# Reading an Antibody Interface with Exodeoxyribonuclease III

The starting design is an antibody Fv directed at exodeoxyribonuclease III from Poeciliinae, possibly a single domain of that protein.

Target: DKIIVFFDLETTGLDTSQCDIIQLAAVCEERVFNKYTVPQQNIDEGATEVNGFTVQSGHLVLYESPVETIPIDDLLTSFIDFLRSFQRPVLLAAHNVKRFDAPVLTRVMKKYDLYPQFQQVVSGFLDTLLLSKRLFLGMQSYSQVSLVKIFLQRSYDAHNAEEDAKMLQELYKVWRPDQFTVLASTSEFI

Starting design: VH: EVKLEESGGGLVQPGGSMKLSCAASGFTLSVYFMNWVRQSPEKGLEWVAEIVNIPNNEAIYYAESVKERFTILRDDSKSSVYLQMNSLRAEDTGIYYCSRESVLDEEYGAFVMDVWGAGTTVTVSS VL: DIQMTQSPTSLSASVGETVTITCRTSENVGRYLTWYQQKQGKSPQVLVYNAKTLADGVPSRFSGSGSGTQYSLKINSLQPEDFGTYYCQHTWSWPYTFGGGTKLEIK

Co-folded model of the target and the binder:
């Protein structure tokens, strides 16, 4: 009876041990969480090239437009409250979550002393990259952009976390994966 | 060696029909997206059609100018792609290329026509 | 359909010169812009994909730039083998469309 919530992070870089969260978006059916925060470190040039975020005079800017932000601790507690509102154990799903999003989110939750509360509402992480590879052998690419083009016949820029999460939910609906394959693609808390 | 070889072009009268073939070698056709692109002096390069294998099905797309007159087909067992052209018009005249569309850049995806055949000429003239 | 406008339509240049070809799109195509080179009597060959990434085997004197609706291909220190026609193309959405081409001729 777990509910699946799709999410995506935008970060300052690719180093999961050190990067900061800039945006966290999550989607379940029509319910959307989408919050931004000013990172505590510089955004890598490579990250800006793909996600469009910069910090100008202490304010987060997406391309050339200012973005409303909240403090990271408020973002994390609001996210936990969003997850708690489903009143069922949540399985958090993202593409390549095992190697990227889960390590980042776990580290940040621990840094702000929120990991026990997070564990109370989240039962594990579903890696949709692993899921796609188990469902569909022999494809030339398993990137989210490729999968969206193939299965949803859409093109989109994969660097808006809310849009990424929505597209991933739509992929899951089309795939209708069996429970065994979902479990095999999941990292559970003990 | 990865290569594509088109055939079946020639002279045809307006309103006629013609079927182009594209033989693929050096790669597994069923893995890739396949396209037809045509070229004329007046219009340059013009995308015509794409066929995409998806699990248990195919997705097919056409340029508006050829929709309902052209049909793209693939036969993976013969490593071949076809273009059936009906109700041909003078503006369909050109060189027809078969191209392989690869997804480069595994992280961001890049849909690129990375292998082209030499082309086959179609002339629609009375 | 996304309109792709290349400029110039043609240009003449000498070996050793640096040239820039531009491609303007009627809609944002993001990174999904590809540059092809077509030599006389041959089929097109990919030069640059994802706007800025050189295809394998392409000399570093070629570079791509731009985003959104404005893109450029720059060729530093032209060589005799660089003369031909250059096309931009997007793969953002169907239908894919090509620019009208830029013919690069020896002066």
């Amino acid at each position: 009876d777990k509910i699946i919530v799709f999410f995506d992070l935008e970060t300052t870089g690719l180093d999961t041990s050190q990067c900061d969260i800039i945006q966290l978006a999550a989607v379940c059916e029509e319910r959307v969480f989408n919050k931004y925060t000013v990172p505590q470190q510089n955004i890598d040039e490579g990250a800006t090239e793909v996600n469009g975020f910069t910090v100008q005079s202490g304010h987060l800017v997406l391309y050339e437009s200012p973005v409303e932000t909240i403090p990271i601790d408020d973002l994390l507690t609001s996210f936990i409250d969003f997850l708690r509102s489903f009143q069922r154990p949540v399985l958090l799903a993202a593409h390549n979550v095992k190697r990227f999003d889960a390590p980042v989110l776990t580290r940040v939750m621990k840094k702000y002393d929120l990991y026990p509360q997070f564990q109370q509402v989240v039962s594990g992480f579903l890696d949709t990259l692993l899921l796609s590879k188990r469902l569909f052998l022999g494809m030339q690419s398993y990137s989210q952009v490729s999968l969206v083009k193939i299965f949803l016949q859409r093109s989109y820029d994969a660097h808006n976390a809310e849009e990424d999460a929505k597209m991933l939910q739509e992929l899951y609906k089309v795939w209708r994966p069996d429970q065994f394959t979902v479990l095999a693609s999941t990292s559970e808390f003990i | 060696e990865v290569k594509l070889e088109e055939s079946g072009g020639g002279l045809v009268q307006p309103g006629g029909s013609m079927k182009l073939s594209c033989a693929a070698s050096g790669f597994t056709l069923s893995v890739y997206f396949m396209n037809w692109v045509r070229q004329s002096p007046e219009k340059g390069l013009e995308w015509v059609a794409e066929i995409v294998n998806i699990p248990n099905n195919e997705a097919i797309y056409y340029a508006e100018s050829v929709k309902e007159r052209f049909t793209i087909l693939r036969d993976d067992s013969k490593s071949s792609v076809y273009l059936q052209m009906n109700s041909l018009r003078a503006e369909d005249t050109g060189i027809y290329y078969c191209s392989r569309e690869s997804v480069l850049d595994e992280e961001y995806g890049a849909f690129v026509m990375d292998v082209w055949g030499a082309g086959t000429t179609v002339t629609v003239s009375s | 359909d996304i309109q792709m406008t290349q400029s110039p339509t043609s240009l003449s240049a000498s070996v050793g010169e640096t040239v820039t070809i531009t491609c303007r799109t009627s809609e944002n195509v993001g990174r999904y812009l590809t540059w092809y080179q077509q030599k006389q009597g041959k089929s097109p060959q990919v030069l640059v994909y994802n706007a800025k990434t050189l295809a394998d085997g392409v000399p570093s004197r070629f570079s791509g730039s731009g985003s959104g609706t404005q893109y450029s291909l720059k060729i530093n220190s032209l060589q005799p083998e660089d003369f031909g026609t250059y096309y931009c193309q997007h793969t953002w959405s169907w239908p894919y469309t090509f620019g009208g081409g830029t013919k690069l001729e020896i002066k």

Numbering runs sequentially along each chain. Every structure here is computed, as is every judgment that binding rises, falls or holds.

The Fv sits over a helical surface and its flanking loops. Heavy V31, Y32 and V103 gather around target Q140, while heavy F33, I54 and P55 cover target I150, F151 and F136. Target K149 forms a salt bridge with heavy E101 and a hydrogen bond with light Y96, and light W92 lies along target S155 to D157. Each mutant is compared with the parent sequence, the best design up to that point.

## CDR-H1 and the light-chain edge

Problem: Rate heavy Y32→L/E107→V: does it help, hurt or leave binding alone?

Solution: It is predicted to hurt. In the parent, heavy Y32 rests against target Q140 and heavy E107 grazes target S143. The mutant cannot be placed reliably. Aliphatic side chains may suit these polar neighbours poorly, but neither mutation is tested alone.

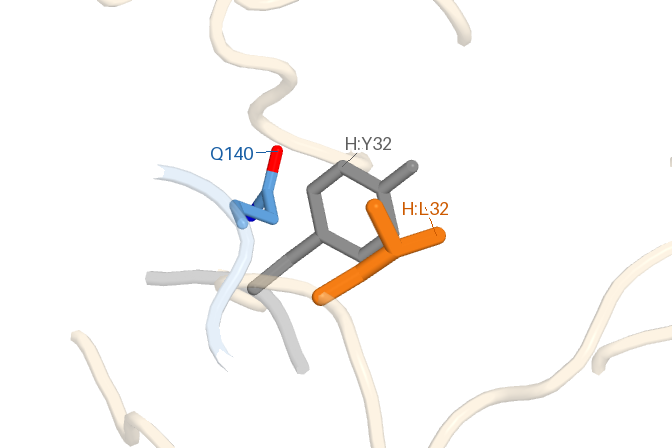
Heavy Y32→L beside target Q140, with the old side chain gray, the new one orange and the target blue. Each close-up shows one of several predicted models, with close polar atoms joined by dashes; the text counts only contacts that most of the models share.

Problem: Is heavy Y32→R/S102→G an upgrade?

Solution: No, a large predicted downgrade, again without a trustworthy pose. Both original residues border target Q140, heavy S102 only lightly. Arginine replaces a flat ring with a flexible charge, and glycine may loosen CDR-H3. Both mutants so far lose heavy Y32, which suggests, without proving, that its ring matters.

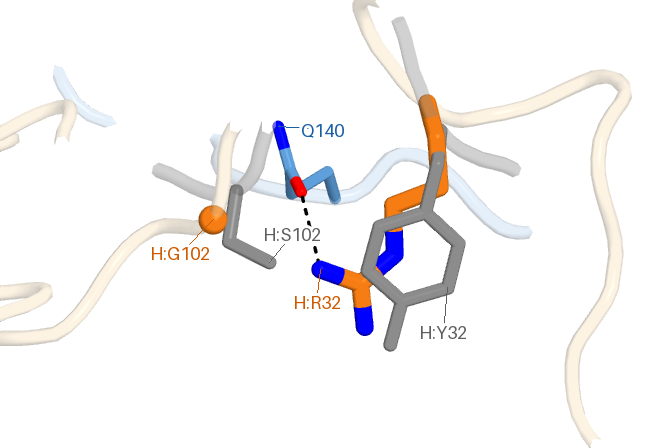
Heavy Y32→R/S102→G near target Q140.

Problem: What is the net effect of light W94→Y on binding?

Solution: A net predicted loss. The tryptophan in CDR-L3 lies against target K149 and Q153. Tyrosine offers less surface, which may matter in this background, but the mutant's placement is too uncertain to tell.

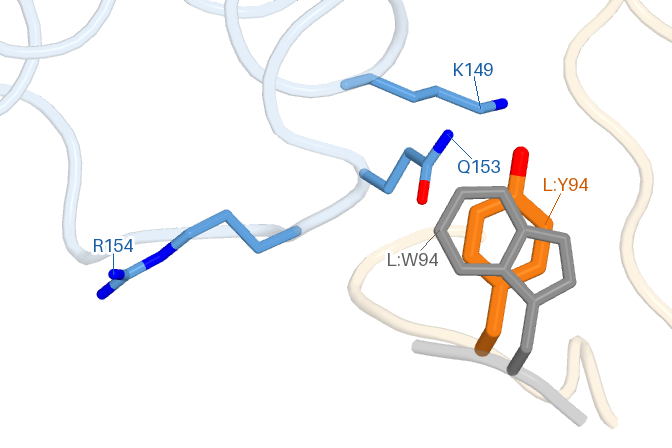
Light W94→Y with target K149, Q153 and R154.

## The patch around target I150

Problem: Does binding survive heavy F33→E/V52→I/I54→V with light G30→N intact?

Solution: Yes, and it is predicted to improve. Heavy E33 keeps the phenylalanine's contact with target I150 and adds a hydrogen bond to target Q140. Heavy I52 just reaches target K149 and I150, where valine had no steady contact, and heavy V54 stays on I150. Light N30 now brushes target D157 as light W92 leaves it, and light Y32 gains target S155 and the Y156 backbone. The credit cannot be divided here, and all four mutations enter the parent sequence.

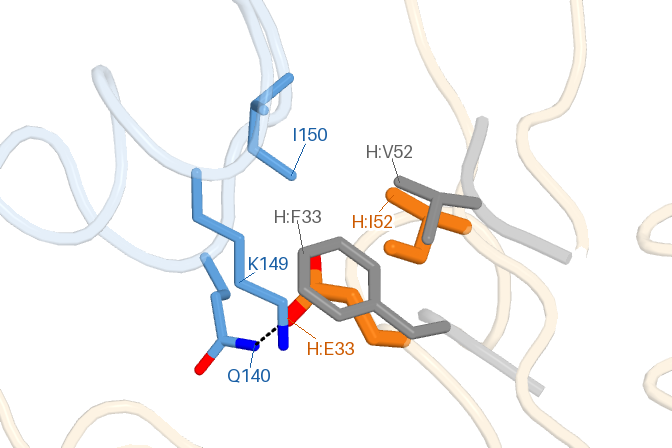
Heavy F33→E/V52→I among target Q140, K149 and I150.

Problem: Does heavy V54→I with light W94→Y improve affinity?

Solution: Yes, predicted affinity improves, and both mutations are kept. The restored isoleucine meets target F151, a natural hydrophobic partner, whereas valine met I150. Light Y94 only skims target K149 and Q153, and heavy E33 loses its hydrogen bond to target Q140. Since light W94→Y alone was unfavourable earlier, either isoleucine outweighs it or the changed background accommodates it.

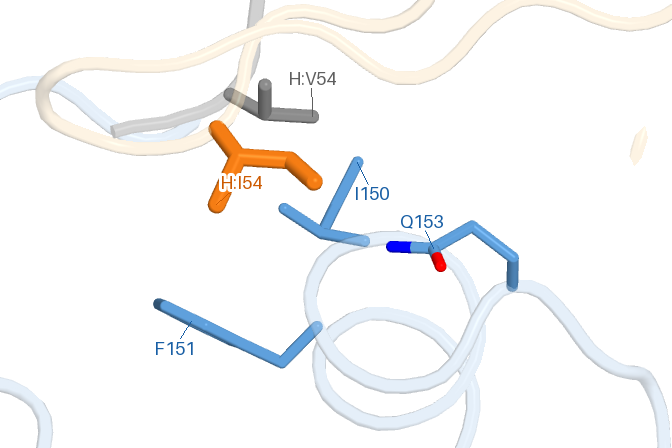
Heavy V54→I beside target I150, F151 and Q153.

## CDR-H3 and its neighbours

Problem: Rate heavy E101→F/Y108→E with light Y32→L/Y94→Q: helpful, harmful or neutral?

Solution: Very harmful by prediction, and no dependable pose emerges. Phenylalanine cannot reproduce the salt bridge from heavy E101 to target K149. The mutant also removes the heavy Y108 ring from target H159, the light Y32 ring from target S155 and Y156, and the marginal light Y94 ring. Any of these could contribute.

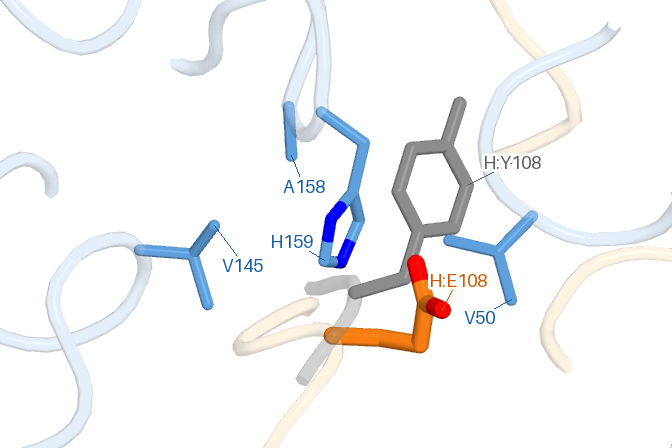
Heavy Y108→E with target V50, V145, A158 and H159, the mutant laid onto the parent's pose.

Problem: Is heavy G109→V an upgrade?

Solution: No, it is a steep computed downgrade. Valine presses on target V145, which glycine hardly reached. Heavy E106 loses a backbone hydrogen bond to target S143, but new bonds form elsewhere, so the contacts do not explain the drop. CDR-H3 may need the flexibility or small size of glycine here.

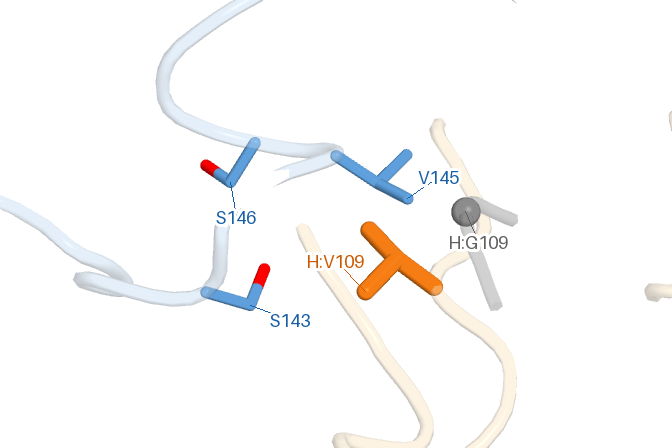
Heavy G109→V near target S143, V145 and S146.

Problem: What is the net effect of heavy E101→N/F111→Y with light K52→L/T91→N?

Solution: Essentially none is predicted, and the parent sequence stays. Salt bridges vanish between heavy E101 and target K149 and between light K52 and target E49. Heavy N101 and light N91 preserve backbone hydrogen bonds to target Q140 and S155, respectively. Heavy Y111 trades target V145 for S146 and I150 while keeping K149. New hydrogen bonds, including one from light Y94 to target K149, may offset the lost charge pairs.

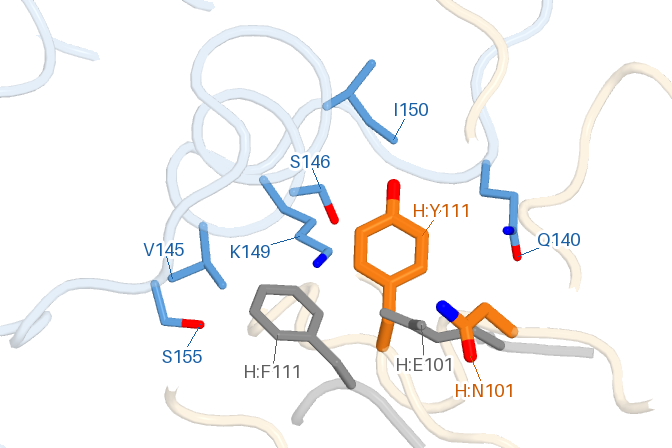
Heavy F111→Y/E101→N with target Q140, V145, S146, K149, I150 and S155.

Problem: Does binding survive heavy E107→D intact?

Solution: Yes, it is predicted to stay about level, and the mutation is not retained. Glutamate only grazes target V145 and A158, and the shorter aspartate makes no lasting contact. There was probably little to lose.

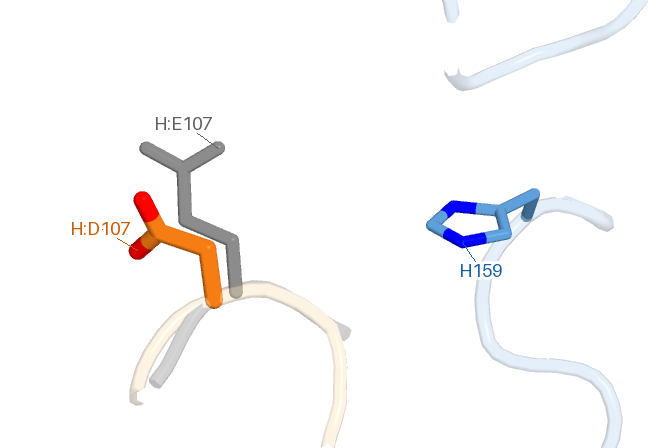
Heavy E107→D with target H159.

Problem: Would heavy F111→H raise the binder's affinity?

Solution: Yes, predicted affinity rises sharply, and H111 joins the parent sequence. Phenylalanine lay against target V145 and K149. Histidine nestles against target S146, K149 and I150 and hydrogen-bonds to S146. Heavy Y61 also gains a hydrogen bond to target Q153, and the backbone bond to target S143 passes from heavy E106 to Y108. Tyrosine reached the same residues in a neutral combination without bonding to S146, so a compact ring able to pair with that serine plausibly makes the difference.

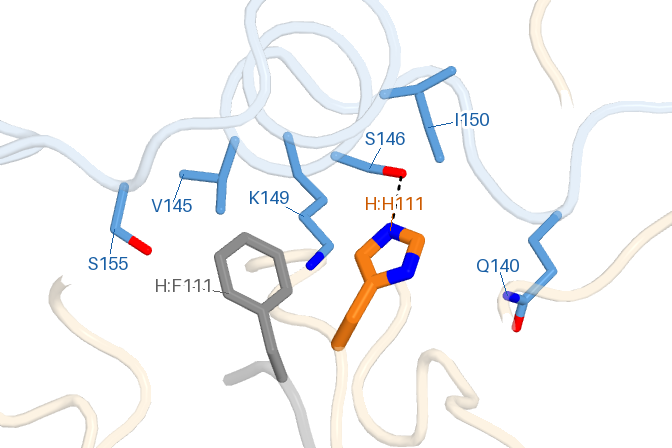
Heavy F111→H with target Q140, V145, S146, K149, I150 and S155.

## CDR-H2 and the surrounding loops

Problem: Rate heavy E33→L/E50→P/V103→I/E107→D: does it help, hurt or do neither?

Solution: It is expected to hurt badly. Heavy L33 keeps target I150, heavy I103 keeps target Q140 and S141, and heavy D107 gives up only a faint touch on target S143. Proline, however, removes the salt bridge from heavy E50 to target K149 and may distort the backbone. The binder shifts, losing contacts from heavy P55 to target F151 and from heavy A59 and Y61 to target Q153. Proline is the likeliest cause, though it is not isolated.

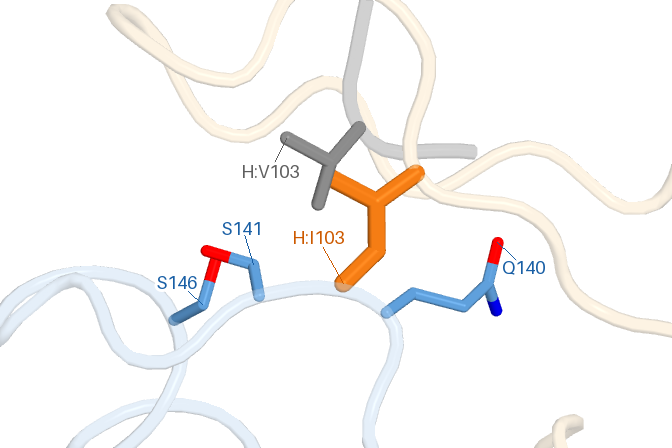
Heavy V103→I beside target Q140, S141 and S146.

Problem: Is heavy I52→A an upgrade?

Solution: No, the prediction is a major downgrade with an unresolved pose. Heavy I52 now sits firmly against target I150. Alanine is probably too short to fill that hydrophobic space.

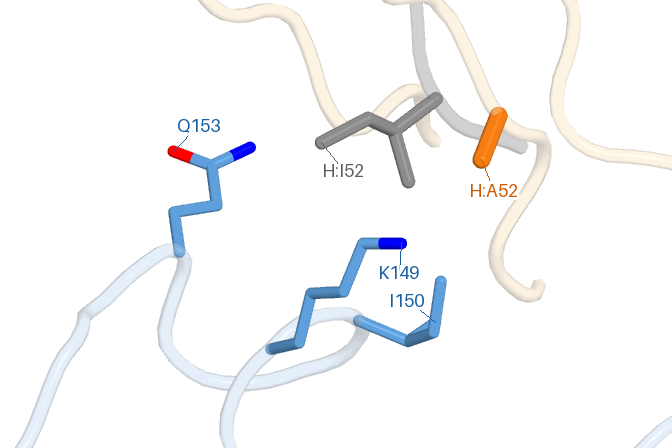
Heavy I52→A with target K149, I150 and Q153.

Problem: What is the net effect of heavy E33→D/E101→V with light Y32→L/Y96→R?

Solution: A large predicted loss, with no reliable placement. Valine removes an acidic partner of target K149, while arginine puts a positive charge where light Y96 hydrogen-bonded to that lysine, inviting repulsion. Heavy position 33 also shortens beside target I150, and leucine cannot make the light Y32 hydrogen bond to target Y156. The effects cannot be separated.

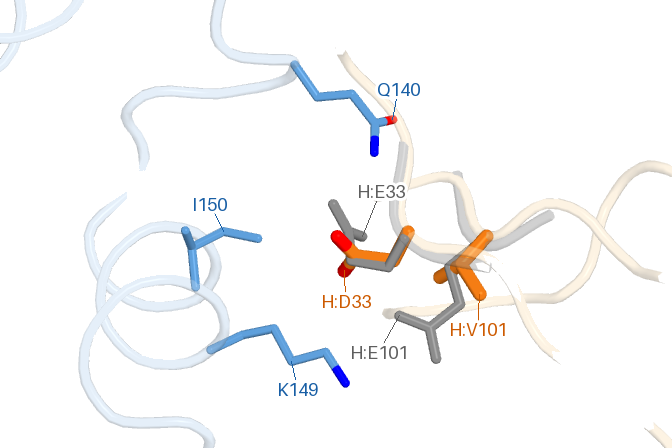
Heavy E33→D/E101→V with target Q140, K149 and I150, the mutant overlaid on the parent's pose.

Problem: Does binding survive heavy V31→T/N53→R/I54→E/G109→K intact?

Solution: No, it weakens greatly in the prediction. The binder moves, and none of the new residues holds a steady contact. Heavy V31 had met target Q140, heavy I54 had met target F151, and heavy N53 had brushed target I150. Charges probably suit that hydrophobic patch poorly, and lysine may not fit where heavy G109 skirted target S141, S143, V145 and S146.

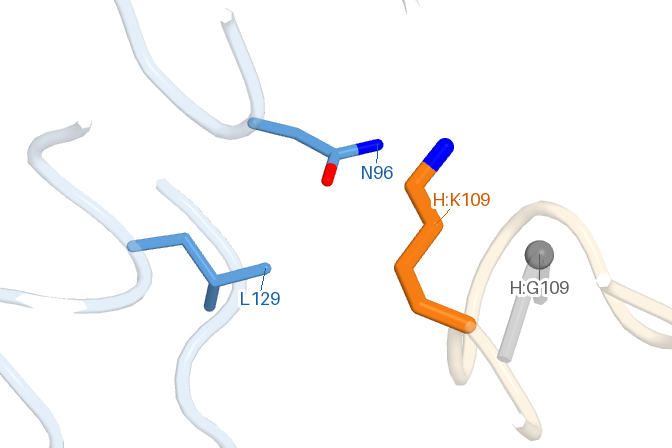
Heavy G109→K with target N96 and L129, the parent binder laid onto the mutant's pose.

Problem: Does heavy I54→P/V103→I/H111→M with light W92→F improve affinity?

Solution: No, computed affinity drops steeply and the pose is uncertain. Methionine is a poor substitute for the heavy H111 hydrogen bond to target S146. Proline may reshape CDR-H2 beside target F151, and phenylalanine offers target S155 and Y156 less surface than light W92. Heavy I103 kept its contacts in an earlier mutant, but no single cause is established.

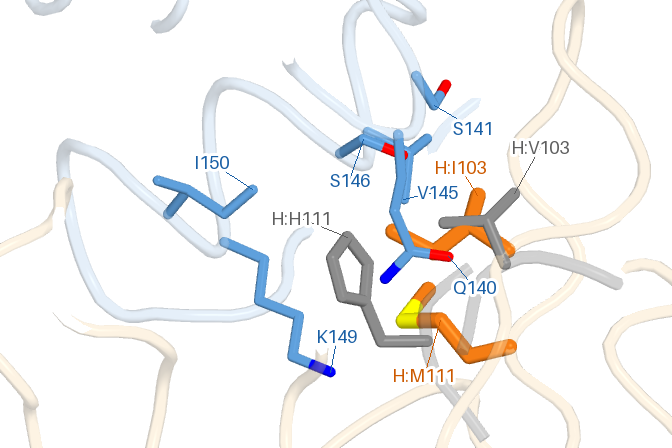
Heavy V103→I/H111→M with target Q140, S141, V145, S146, K149 and I150.

Problem: Rate heavy I52→V: helpful, harmful or neutral?

Solution: It is predicted to be very harmful. Valine scarcely reaches target I150, although heavy I54 picks up that contact. Hydrogen bonds from heavy Y61 to target Q153 and from heavy Y108 to target S143 also disappear. Together with the alanine result, this suggests that the full reach of isoleucine helps seat the binder.

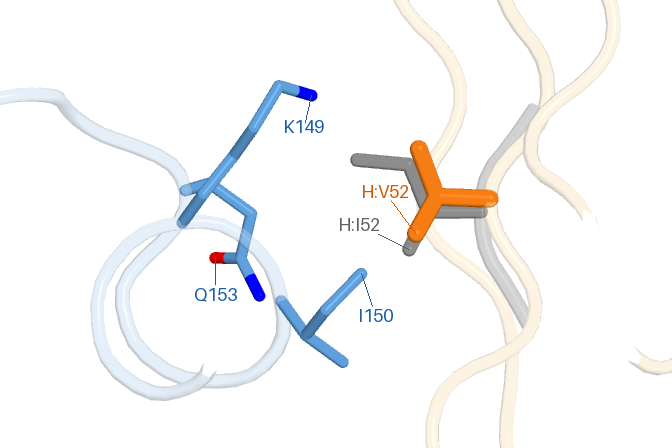
Heavy I52→V with target K149, I150 and Q153.

## What the target wants

The best design overall carries heavy F33→E/V52→I/F111→H and light G30→N/W94→Y. It is predicted to bind far better than the start, with a confidently modelled interface.

Final design: VH: EVKLEESGGGLVQPGGSMKLSCAASGFTLSVYEMNWVRQSPEKGLEWVAEIINIPNNEAIYYAESVKERFTILRDDSKSSVYLQMNSLRAEDTGIYYCSRESVLDEEYGAHVMDVWGAGTTVTVSS VL: DIQMTQSPTSLSASVGETVTITCRTSENVNRYLTWYQQKQGKSPQVLVYNAKTLADGVPSRFSGSGSGTQYSLKINSLQPEDFGTYYCQHTWSYPYTFGGGTKLEIK

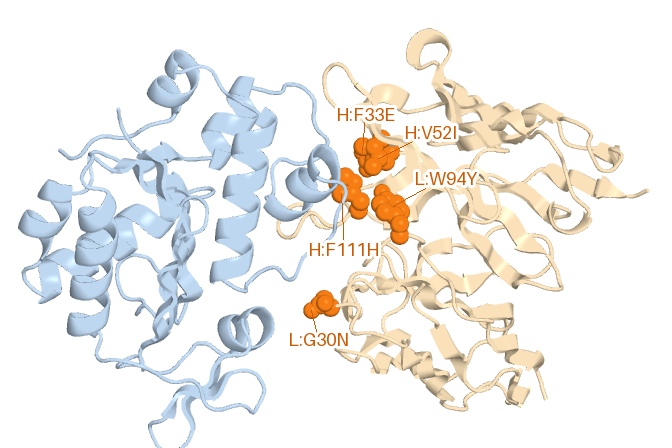
The whole final complex, with the target pale blue, the binder pale orange and side chains that differ from the start as orange spheres.

The predictions most clearly favor histidine at heavy 111, hydrogen-bonded to target S146, and isoleucine at heavy 52, against target I150. Hydrophobic heavy I54 and P55 extend the cover to target F151 and F136. Target K149 is met by acidic heavy E50 and E101 and the hydroxyl of light Y96, although one combination tolerates asparagine at heavy 101.

Around this core, the favored design holds target Q140 with the heavy Y32 ring and the backbone of heavy E101 and V103. Aromatic heavy Y61 meets target Q153, and light Y32 and W92 line target S155 and Y156. Heavy 107 accepts either acid.

The predictions argue against shortening heavy 52 or enlarging heavy G109. Less certainly, since the evidence comes from combined mutations, they discourage new prolines in CDR-H2, charge at heavy 54, positive charge beside target K149, and loss of the tyrosine at position 32 of either chain.